The starting design is a 126-residue nanobody set against a largely helical site on cytochrome c oxidase assembly factor 5 from Chytridiomycetes. All structures and binding outcomes here are computed, not measured.

Target sequence: MPSCKKLFDDLVVCLSASDCVLVEKNRVKECLDKKHDESVPKECRLLQESYFACKRSVVDPRRRFRGPLGGRPEDSNSNDDNQ

Starting design: QVQLVESGGGLVQAGGSLRLSCAVSGRTFSDNPMGWFRQAPGKEREFVATIIDGGSRMLYADSVKGRFTISRDTAKNMVFLQMNSLKIEDTALYYCAVNPYDDDDDYDDFDFDIYWGQGTQVTVSS

Modelled complex:
């Protein structure tokens, strides 16, 4: 569905139950970094990919403009790679 | 200020039942993931159960499926864990938890870490 909240909720729950959070004591947001792949289940990474794909889909269809959506960088082709 | 207070723990014989309650104060969480984790002596904290999608979906650890039931009362801002057929290995400090990010219209840049209560002790004896 267009709402990305359910995917985000699923992702946060998945990470919160992972060894990255529970054993390594990392913050949930830190566990998004791929360096934690050994302590984050693949299911969480699939949810992470689905969430970001959803977020791009919502932004792209609503990009009937070229700039004003929250100050998003010029376009999708290069910027996400840098961050 | 958000506070999570667990209650309902105690000493119970194996095979028995307990119902844990978690009272949430400070703000209302109508559509945030909420759940239960536990920590046995000498072990790391582990996932037990979570309730999401406003109460319409529940997830359980394999070790508790069929024995534990999570539920919530959104109007009372409470979460519950019904524990049946308790085993000695269920002995642990049980924590209520929430991921307290805001539901404005976006989920970016919020602190979406997990917050814990102080826990309630469940001790299962043979």
């Amino acid at each position: 569905m267009p709402s990305c909240k359910k995917l985000f909720d699923d992702l946060v729950v998945c990470l919160s139950a992972s060894d990255c959070v529970l054993v390594e004591k990392n913050r949930v947001k830190e566990c998004l970094d791929k360096k934690h792949d050994e302590s984050v289940p693949k299911e969480c990474r699939l949810l992470q990919e689905s969430y970001f794909a959803c977020k791009r889909s919502v932004v792209d269809p609503r990009r009937r403009f070229r700039g004003p959506l929250g100050g998003r960088p010029e376009d999708s082709n290069s910027n996400d790679d840098n961050q | 200020q958000v506070q999570l207070v667990e209650s309902g723990g105690g000493l119970v014989q194996a095979g028995g039942s307990l119902r844990l309650s978690c009272a949430v104060s400070g703000r209302t969480f109508s559509d945030n993931p909420m759940g239960w984790f536990r920590q046995a002596p000498g072990k790391e904290r582990e996932f037990v159960a979570t309730i999401i999608d406003g109460g319409s979906r529940m997830l359980y650890a394999d070790s508790v499926k069929g024995r534990f039931t999570i539920s919530r009362d959104t109007a009372k801002n409470m979460v519950f864990l019904q524990m049946n057929s308790l085993k000695i290995e269920d002995t642990a400090l049980y924590y209520c938890a929430v991921n307290p990010y805001d539901d404005d219209d976006d989920y970016d840049d919020f602190d979406f870490d997990i917050y814990w209560g102080q826990g309630t002790q469940v001790t299962v004896s043979s």

Numbering runs sequentially along each chain and follows no antibody scheme. The binder's CDR1 and CDR2 lie over the target's Asp9, Asp10 and Val13. CDR3 reaches target Phe8, Val12, Ser16 and Val28 and forms salt bridges with Arg27, while the framework rests on target Ala17, Leu22 and Val23. Each variant is compared with the template, the best design so far.

What is the expected affinity change for the P33T and I52T variant? A large decrease. In the template, CDR1's Pro33 packs against target Asp9 and Val13, and CDR2's Ile52 grazes Asp10 and Val13. The variant cannot be placed on the target with confidence, so its contacts are unknown. Two polar threonines may be poor partners for that valine.

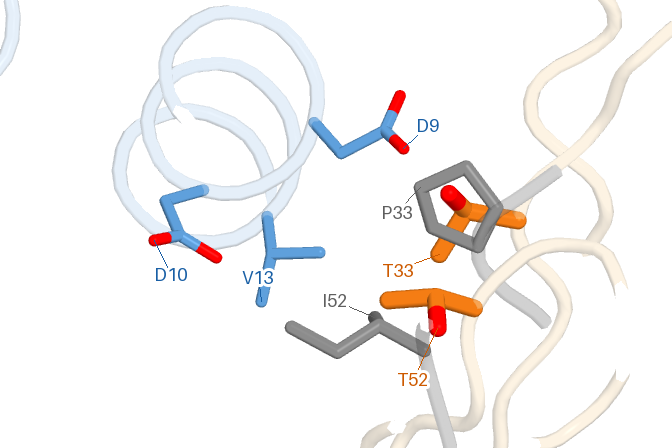
P33T and I52T near target Asp9, Asp10 and Val13, with old side chains gray, new ones orange and target residues blue. The close-ups each come from a single predicted structure, whose polar contacts are dashed; the text follows the consensus of the predictions, so the two can differ.

Are P33L and Y107L predicted to strengthen the binder's hold? No, it weakens. Leu33 keeps proline's partners and adds target Val12, while Leu107 in CDR3 meets target Phe8, where tyrosine had no lasting contact. Binder Tyr101 loses Val12, however. The leucines may displace existing packing, though the contacts do not settle this.

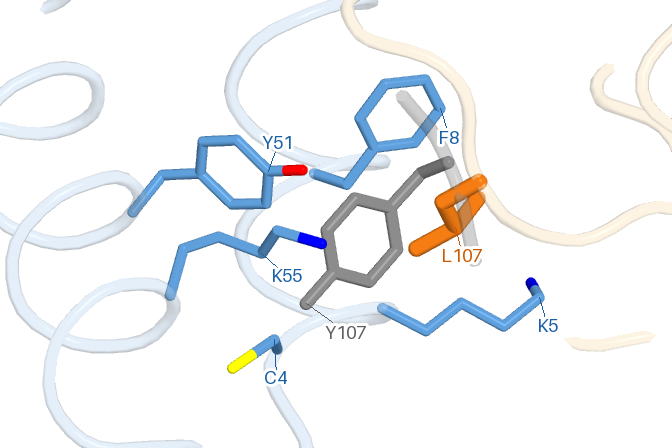
Y107L near target Phe8, Tyr51 and Lys55.

Up, down or flat: where does modelled binding go after Y101M and I114V? Far down. Within CDR3, Met101 keeps target Phe8 but loses Val12, and the shorter Val114 gives up Val28 and only brushes Ser16. Binder Asp103 also leaves target Lys5. Thinner nonpolar coverage is a likely cause, despite binder Phe110 reaching target Phe52.

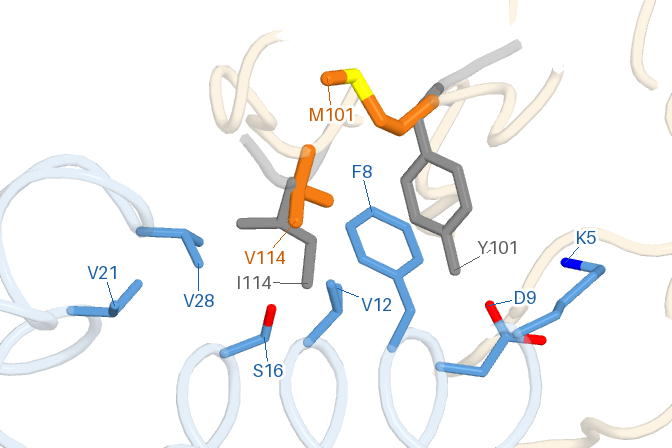
Y101M and I114V near target Phe8, Val12, Ser16 and Val28.

Are T50P and F110I tolerated without loss of predicted affinity? No, affinity falls. Ile110 in CDR3 packs on target Phe8 and Tyr51, whereas phenylalanine only skimmed Lys29. But Pro50 in CDR2 loses threonine's contact with target Val13, and binder Asn99 loses its hydrogen bond to Ser16. Proline may disturb the backbone enough to outweigh the new packing.

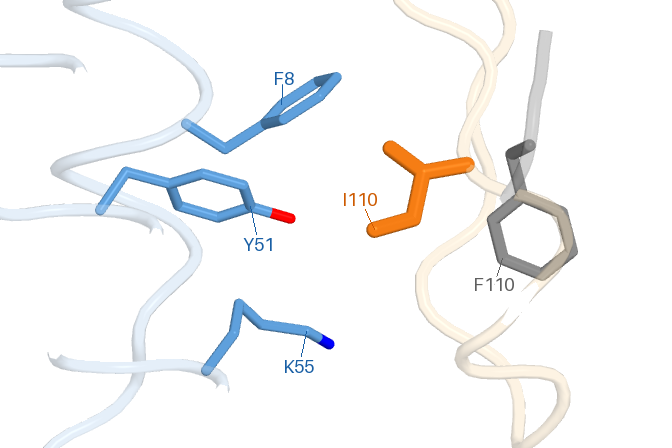
F110I near target Phe8, Tyr51 and Lys55, with the old binder laid onto the new pose.

How do N99L and D108L, both in CDR3, affect computed binding strength? It increases, and this variant becomes the template. Leu99 trades asparagine's hydrogen bond to target Ser16 for packing across Val12, Val13 and Ser16. Asp108 had no stable partner, but Leu108 settles among target Phe8, Leu11, Leu32, Tyr51 and Phe52. Covering these oily surfaces probably drives the gain, though the two mutations share the credit.

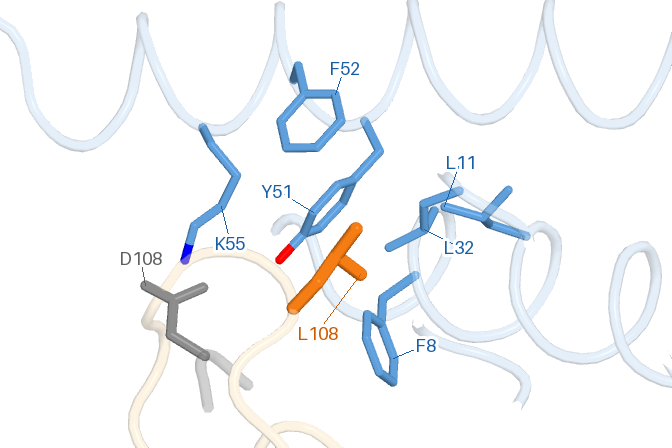
D108L among target Phe8, Leu11, Leu32, Tyr51 and Phe52.

What affinity change is expected from L99K and D102G? A decrease. Lys99 retains only target Val12 of leucine's partners. Nearby in CDR3, Gly102 loses aspartate's packing on target Phe8 and its hydrogen bond to Tyr51. A charge beside the valines is probably unwelcome, and glycine may loosen the loop.

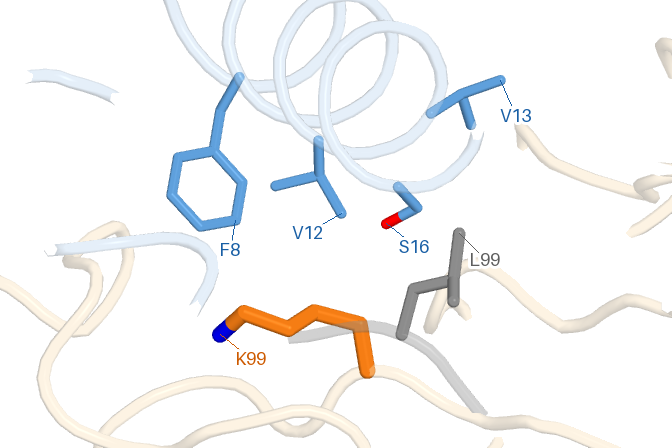
L99K near target Phe8, Val12, Val13 and Ser16.

Do D102S and D109E tighten the modelled hold on the target? No, it stays about level, and the template stands. Ser102 still packs on target Phe8 without the hydrogen bond to Tyr51, which binder Tyr107 now touches. Glu109, also in CDR3, loses only a glancing contact with target Lys29. Neither aspartate seems essential.

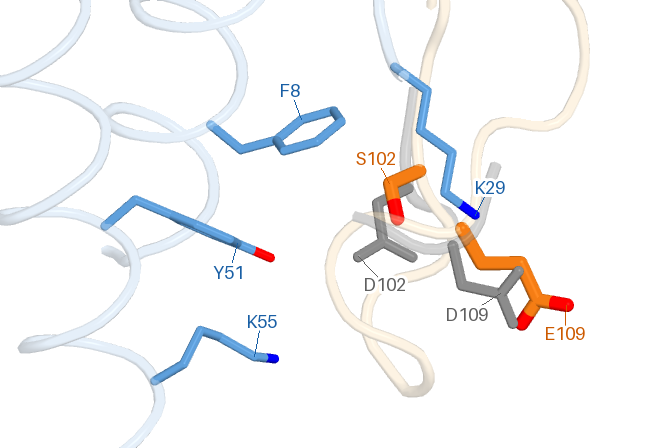
D102S and D109E near target Phe8, Lys29, Tyr51 and Lys55.

Is predicted binding up, down or flat after I52M and P100D? Up, and both mutations join the template. Met52 packs on target Asp9, where isoleucine sat on Val13. Asp100 in CDR3 gives up proline's contacts with target Val12 and Val28, but neighboring Tyr101 regains Phe8 and hydrogen-bonds to Asp9, and binder Pro33 returns to Val13. Methionine's flexibility, or the removal of a rigid proline, may let the loops seat better.

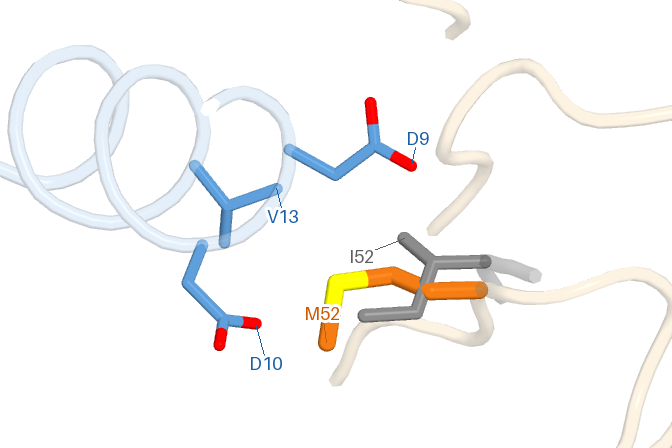
I52M near target Asp9, Asp10 and Val13.

Can the binder take D105G and D113Q without losing computed affinity? No, the loss is large. In CDR3, Gly105 abandons aspartate's hydrogen bond to target Ser3 and merely grazes Lys55. Neutral Gln113 loses the salt bridge to target Arg27, and binder Leu108 comes off Lys5 and Phe8. The missing charge pair is a plausible contributor.

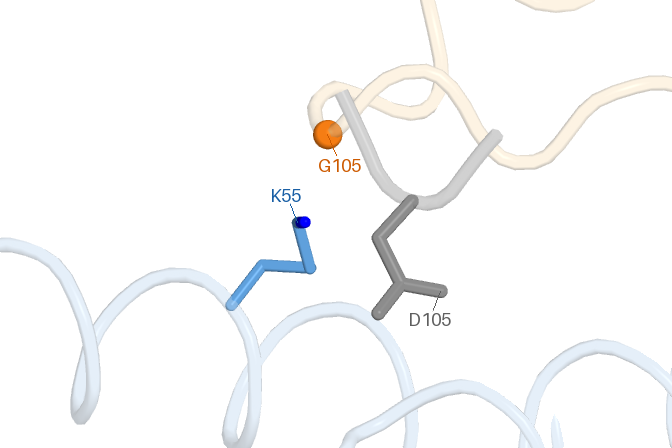
D105G near target Lys55, with the old binder laid onto the new pose.

What do D31Q and D105T do to predicted binding strength? Very little, so the template is kept. Gln31 in CDR1 loses a backbone hydrogen bond to target Lys5 and only brushes Lys5 and Asp9. Thr105 leaves target Ser3 for a faint contact with Lys55. Both bonds appear dispensable, which points toward Asp113 or glycine's flexibility as the cause of the previous loss.

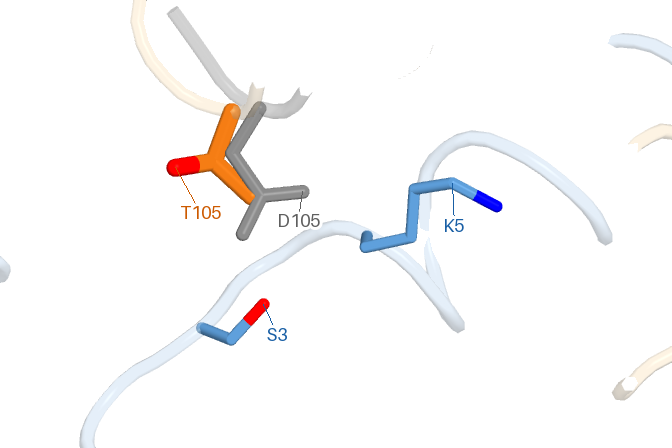
D105T near target Ser3 and Lys5.

What is the expected effect of R57Y and I114T on affinity? A decrease. Tyr57 in CDR2 cannot reproduce arginine's salt bridge with target Asp10 and only skims it and Lys6. Thr114 loses isoleucine's light contacts with target Ser16 and Val21, and framework Trp116 leaves Leu22. Lost charge pairing and lost packing could both matter.

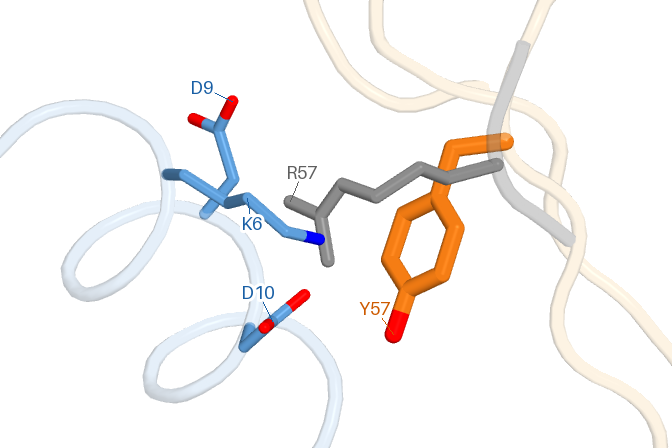
R57Y near target Lys6, Asp9 and Asp10.

Are F110L and D113E predicted to strengthen binding? No, it stays roughly where it was, as does the template. By now binder Phe110 spans target Phe8, Leu11, Val12, Lys29, Leu32, Tyr51 and Phe52. Leu110 keeps only Phe8 and Leu32, which apparently suffices. Glu113 preserves the salt bridge with target Arg27, suggesting that charge matters more than length here.

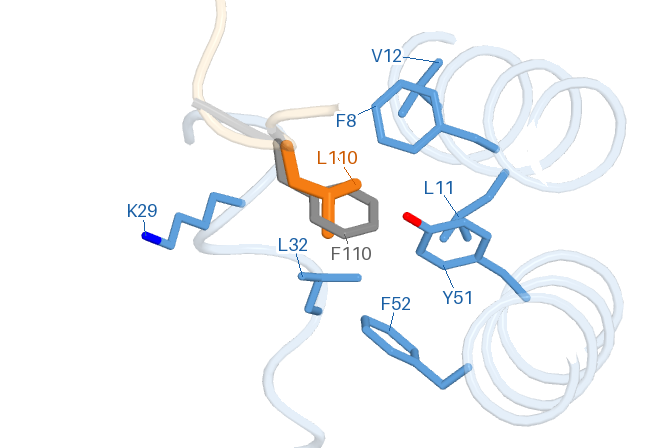
F110L among target Phe8, Leu11, Val12, Lys29, Leu32, Tyr51 and Phe52.

Does modelled binding go up, down or stay flat with D105Q and I114F? Sharply down. Gln105 loses target Ser3, while Phe114 presses on Ser16, which isoleucine only grazed. Despite new contacts elsewhere, binder Leu99 loses target Val13 and Tyr101 loses Val12. Since the Ser3 bond was expendable earlier, the bulky ring may be shifting CDR3.

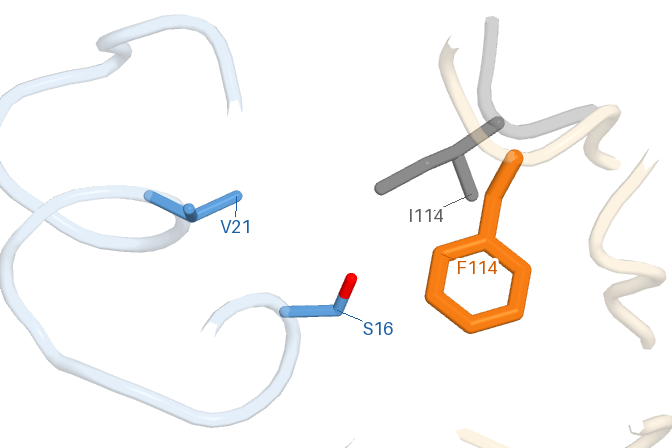
I114F near target Ser16 and Val21.

Are M52I and F112Y tolerated with predicted affinity intact? No, it drops steeply. Ile52 gives up target Asp9 and only brushes Asp10 and Val13. In CDR3, Tyr112 keeps phenylalanine's packing on target Val12 and Val28 and its backbone hydrogen bond to Arg27, adding a bond to Ser16. Binder Leu108 and Trp116 lose target Lys5 and Leu22, respectively. Losing methionine or burying a hydroxyl could be responsible.

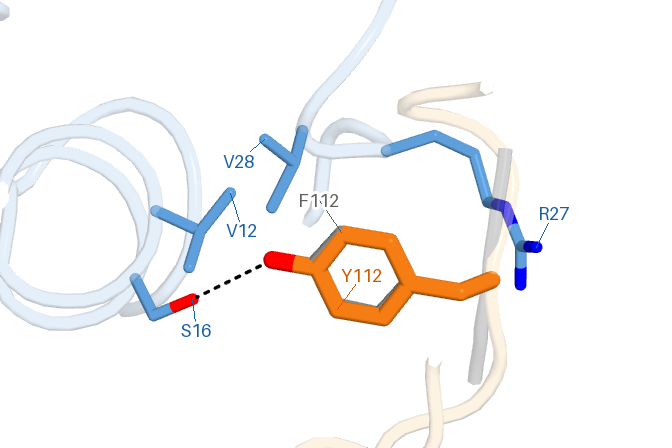
F112Y near target Val12, Ser16, Arg27 and Val28.

How does computed binding strength respond to F112L and D113S? It decreases greatly. Leu112 still packs on target Val12 and Val28, but both its backbone bond and position 113's salt bridge to Arg27 disappear. Binder Tyr101 and Leu108 also lose packing. A new salt bridge from binder Asp109 to target Lys29 does not compensate, suggesting that Arg27 anchors the loop.

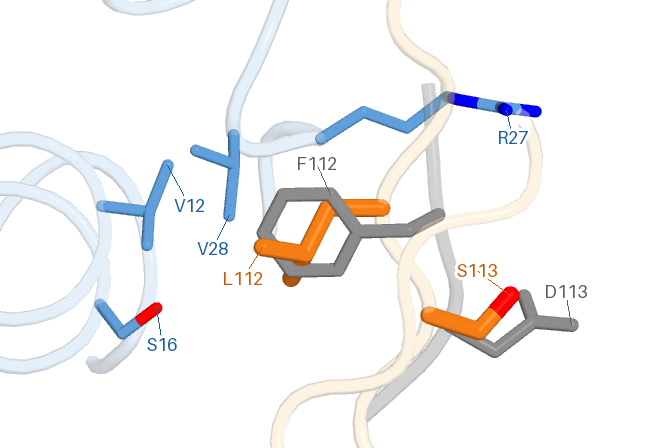
F112L and D113S near target Val12, Ser16, Arg27 and Val28.

What affinity change is expected for R57A and F112W? A large decrease. Ala57 forfeits the salt bridge to target Asp10. Trp112 keeps phenylalanine's contacts and extends to target Phe8 and Lys29, but binder Leu108 loses Lys5 and Phe8, and Leu99 loses Val13. The larger ring may crowd its neighbors, an effect inseparable here from the lost arginine.

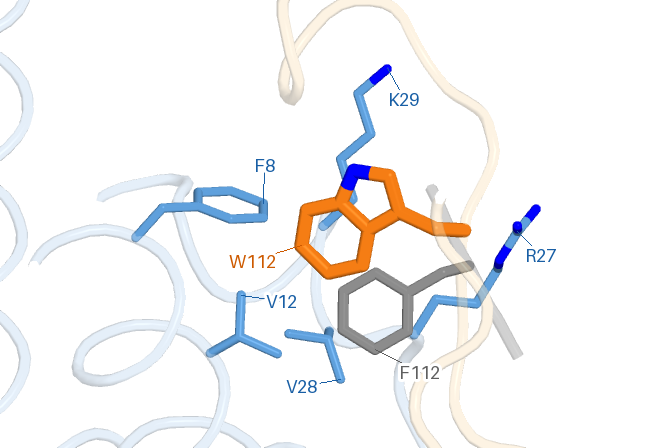
F112W near target Phe8, Val12, Arg27, Val28 and Lys29.

The best design overall carries I52M, N99L, P100D and D108L. It is predicted to bind better than the start, with a confidently modelled interface.

Final design: QVQLVESGGGLVQAGGSLRLSCAVSGRTFSDNPMGWFRQAPGKEREFVATIMDGGSRMLYADSVKGRFTISRDTAKNMVFLQMNSLKIEDTALYYCAVLDYDDDDDYLDFDFDIYWGQGTQVTVSS

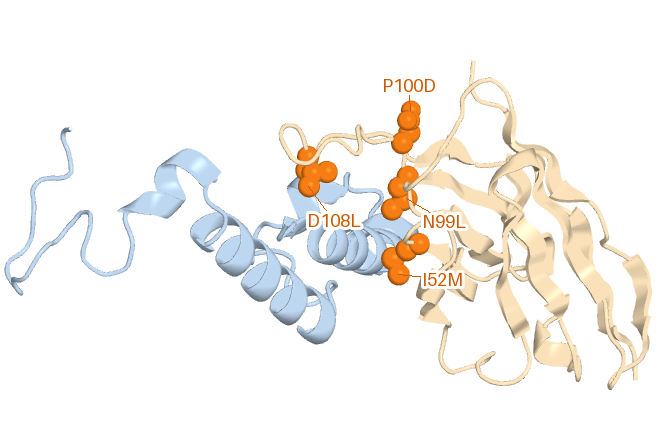
The final complex, with the target pale blue, the binder pale orange and side chains that differ from the start as orange spheres.

What does this target want from a binder? The predictions favor nonpolar CDR3 side chains over its exposed hydrophobic surface: Leu99 on target Val12 and Val13, Tyr101 and Leu108 against Phe8, phenylalanine or leucine at 110 toward Phe8 and Leu32, and Phe112 on Val12 and Val28. Around that core they favor Pro33 and Met52 by target Asp9, Arg57 opposite Asp10, and an acidic residue at 113 joining binder Asp111 at Arg27.

Binder positions 31 and 109 look more forgiving, while 102 and 105 accept serine and threonine, respectively. The predictions argue against removing the salt bridges, placing a charge at 99, adding glycine to CDR3, or replacing Phe112 or Ile114. Because mutations come in pairs, each single-position preference remains an inference.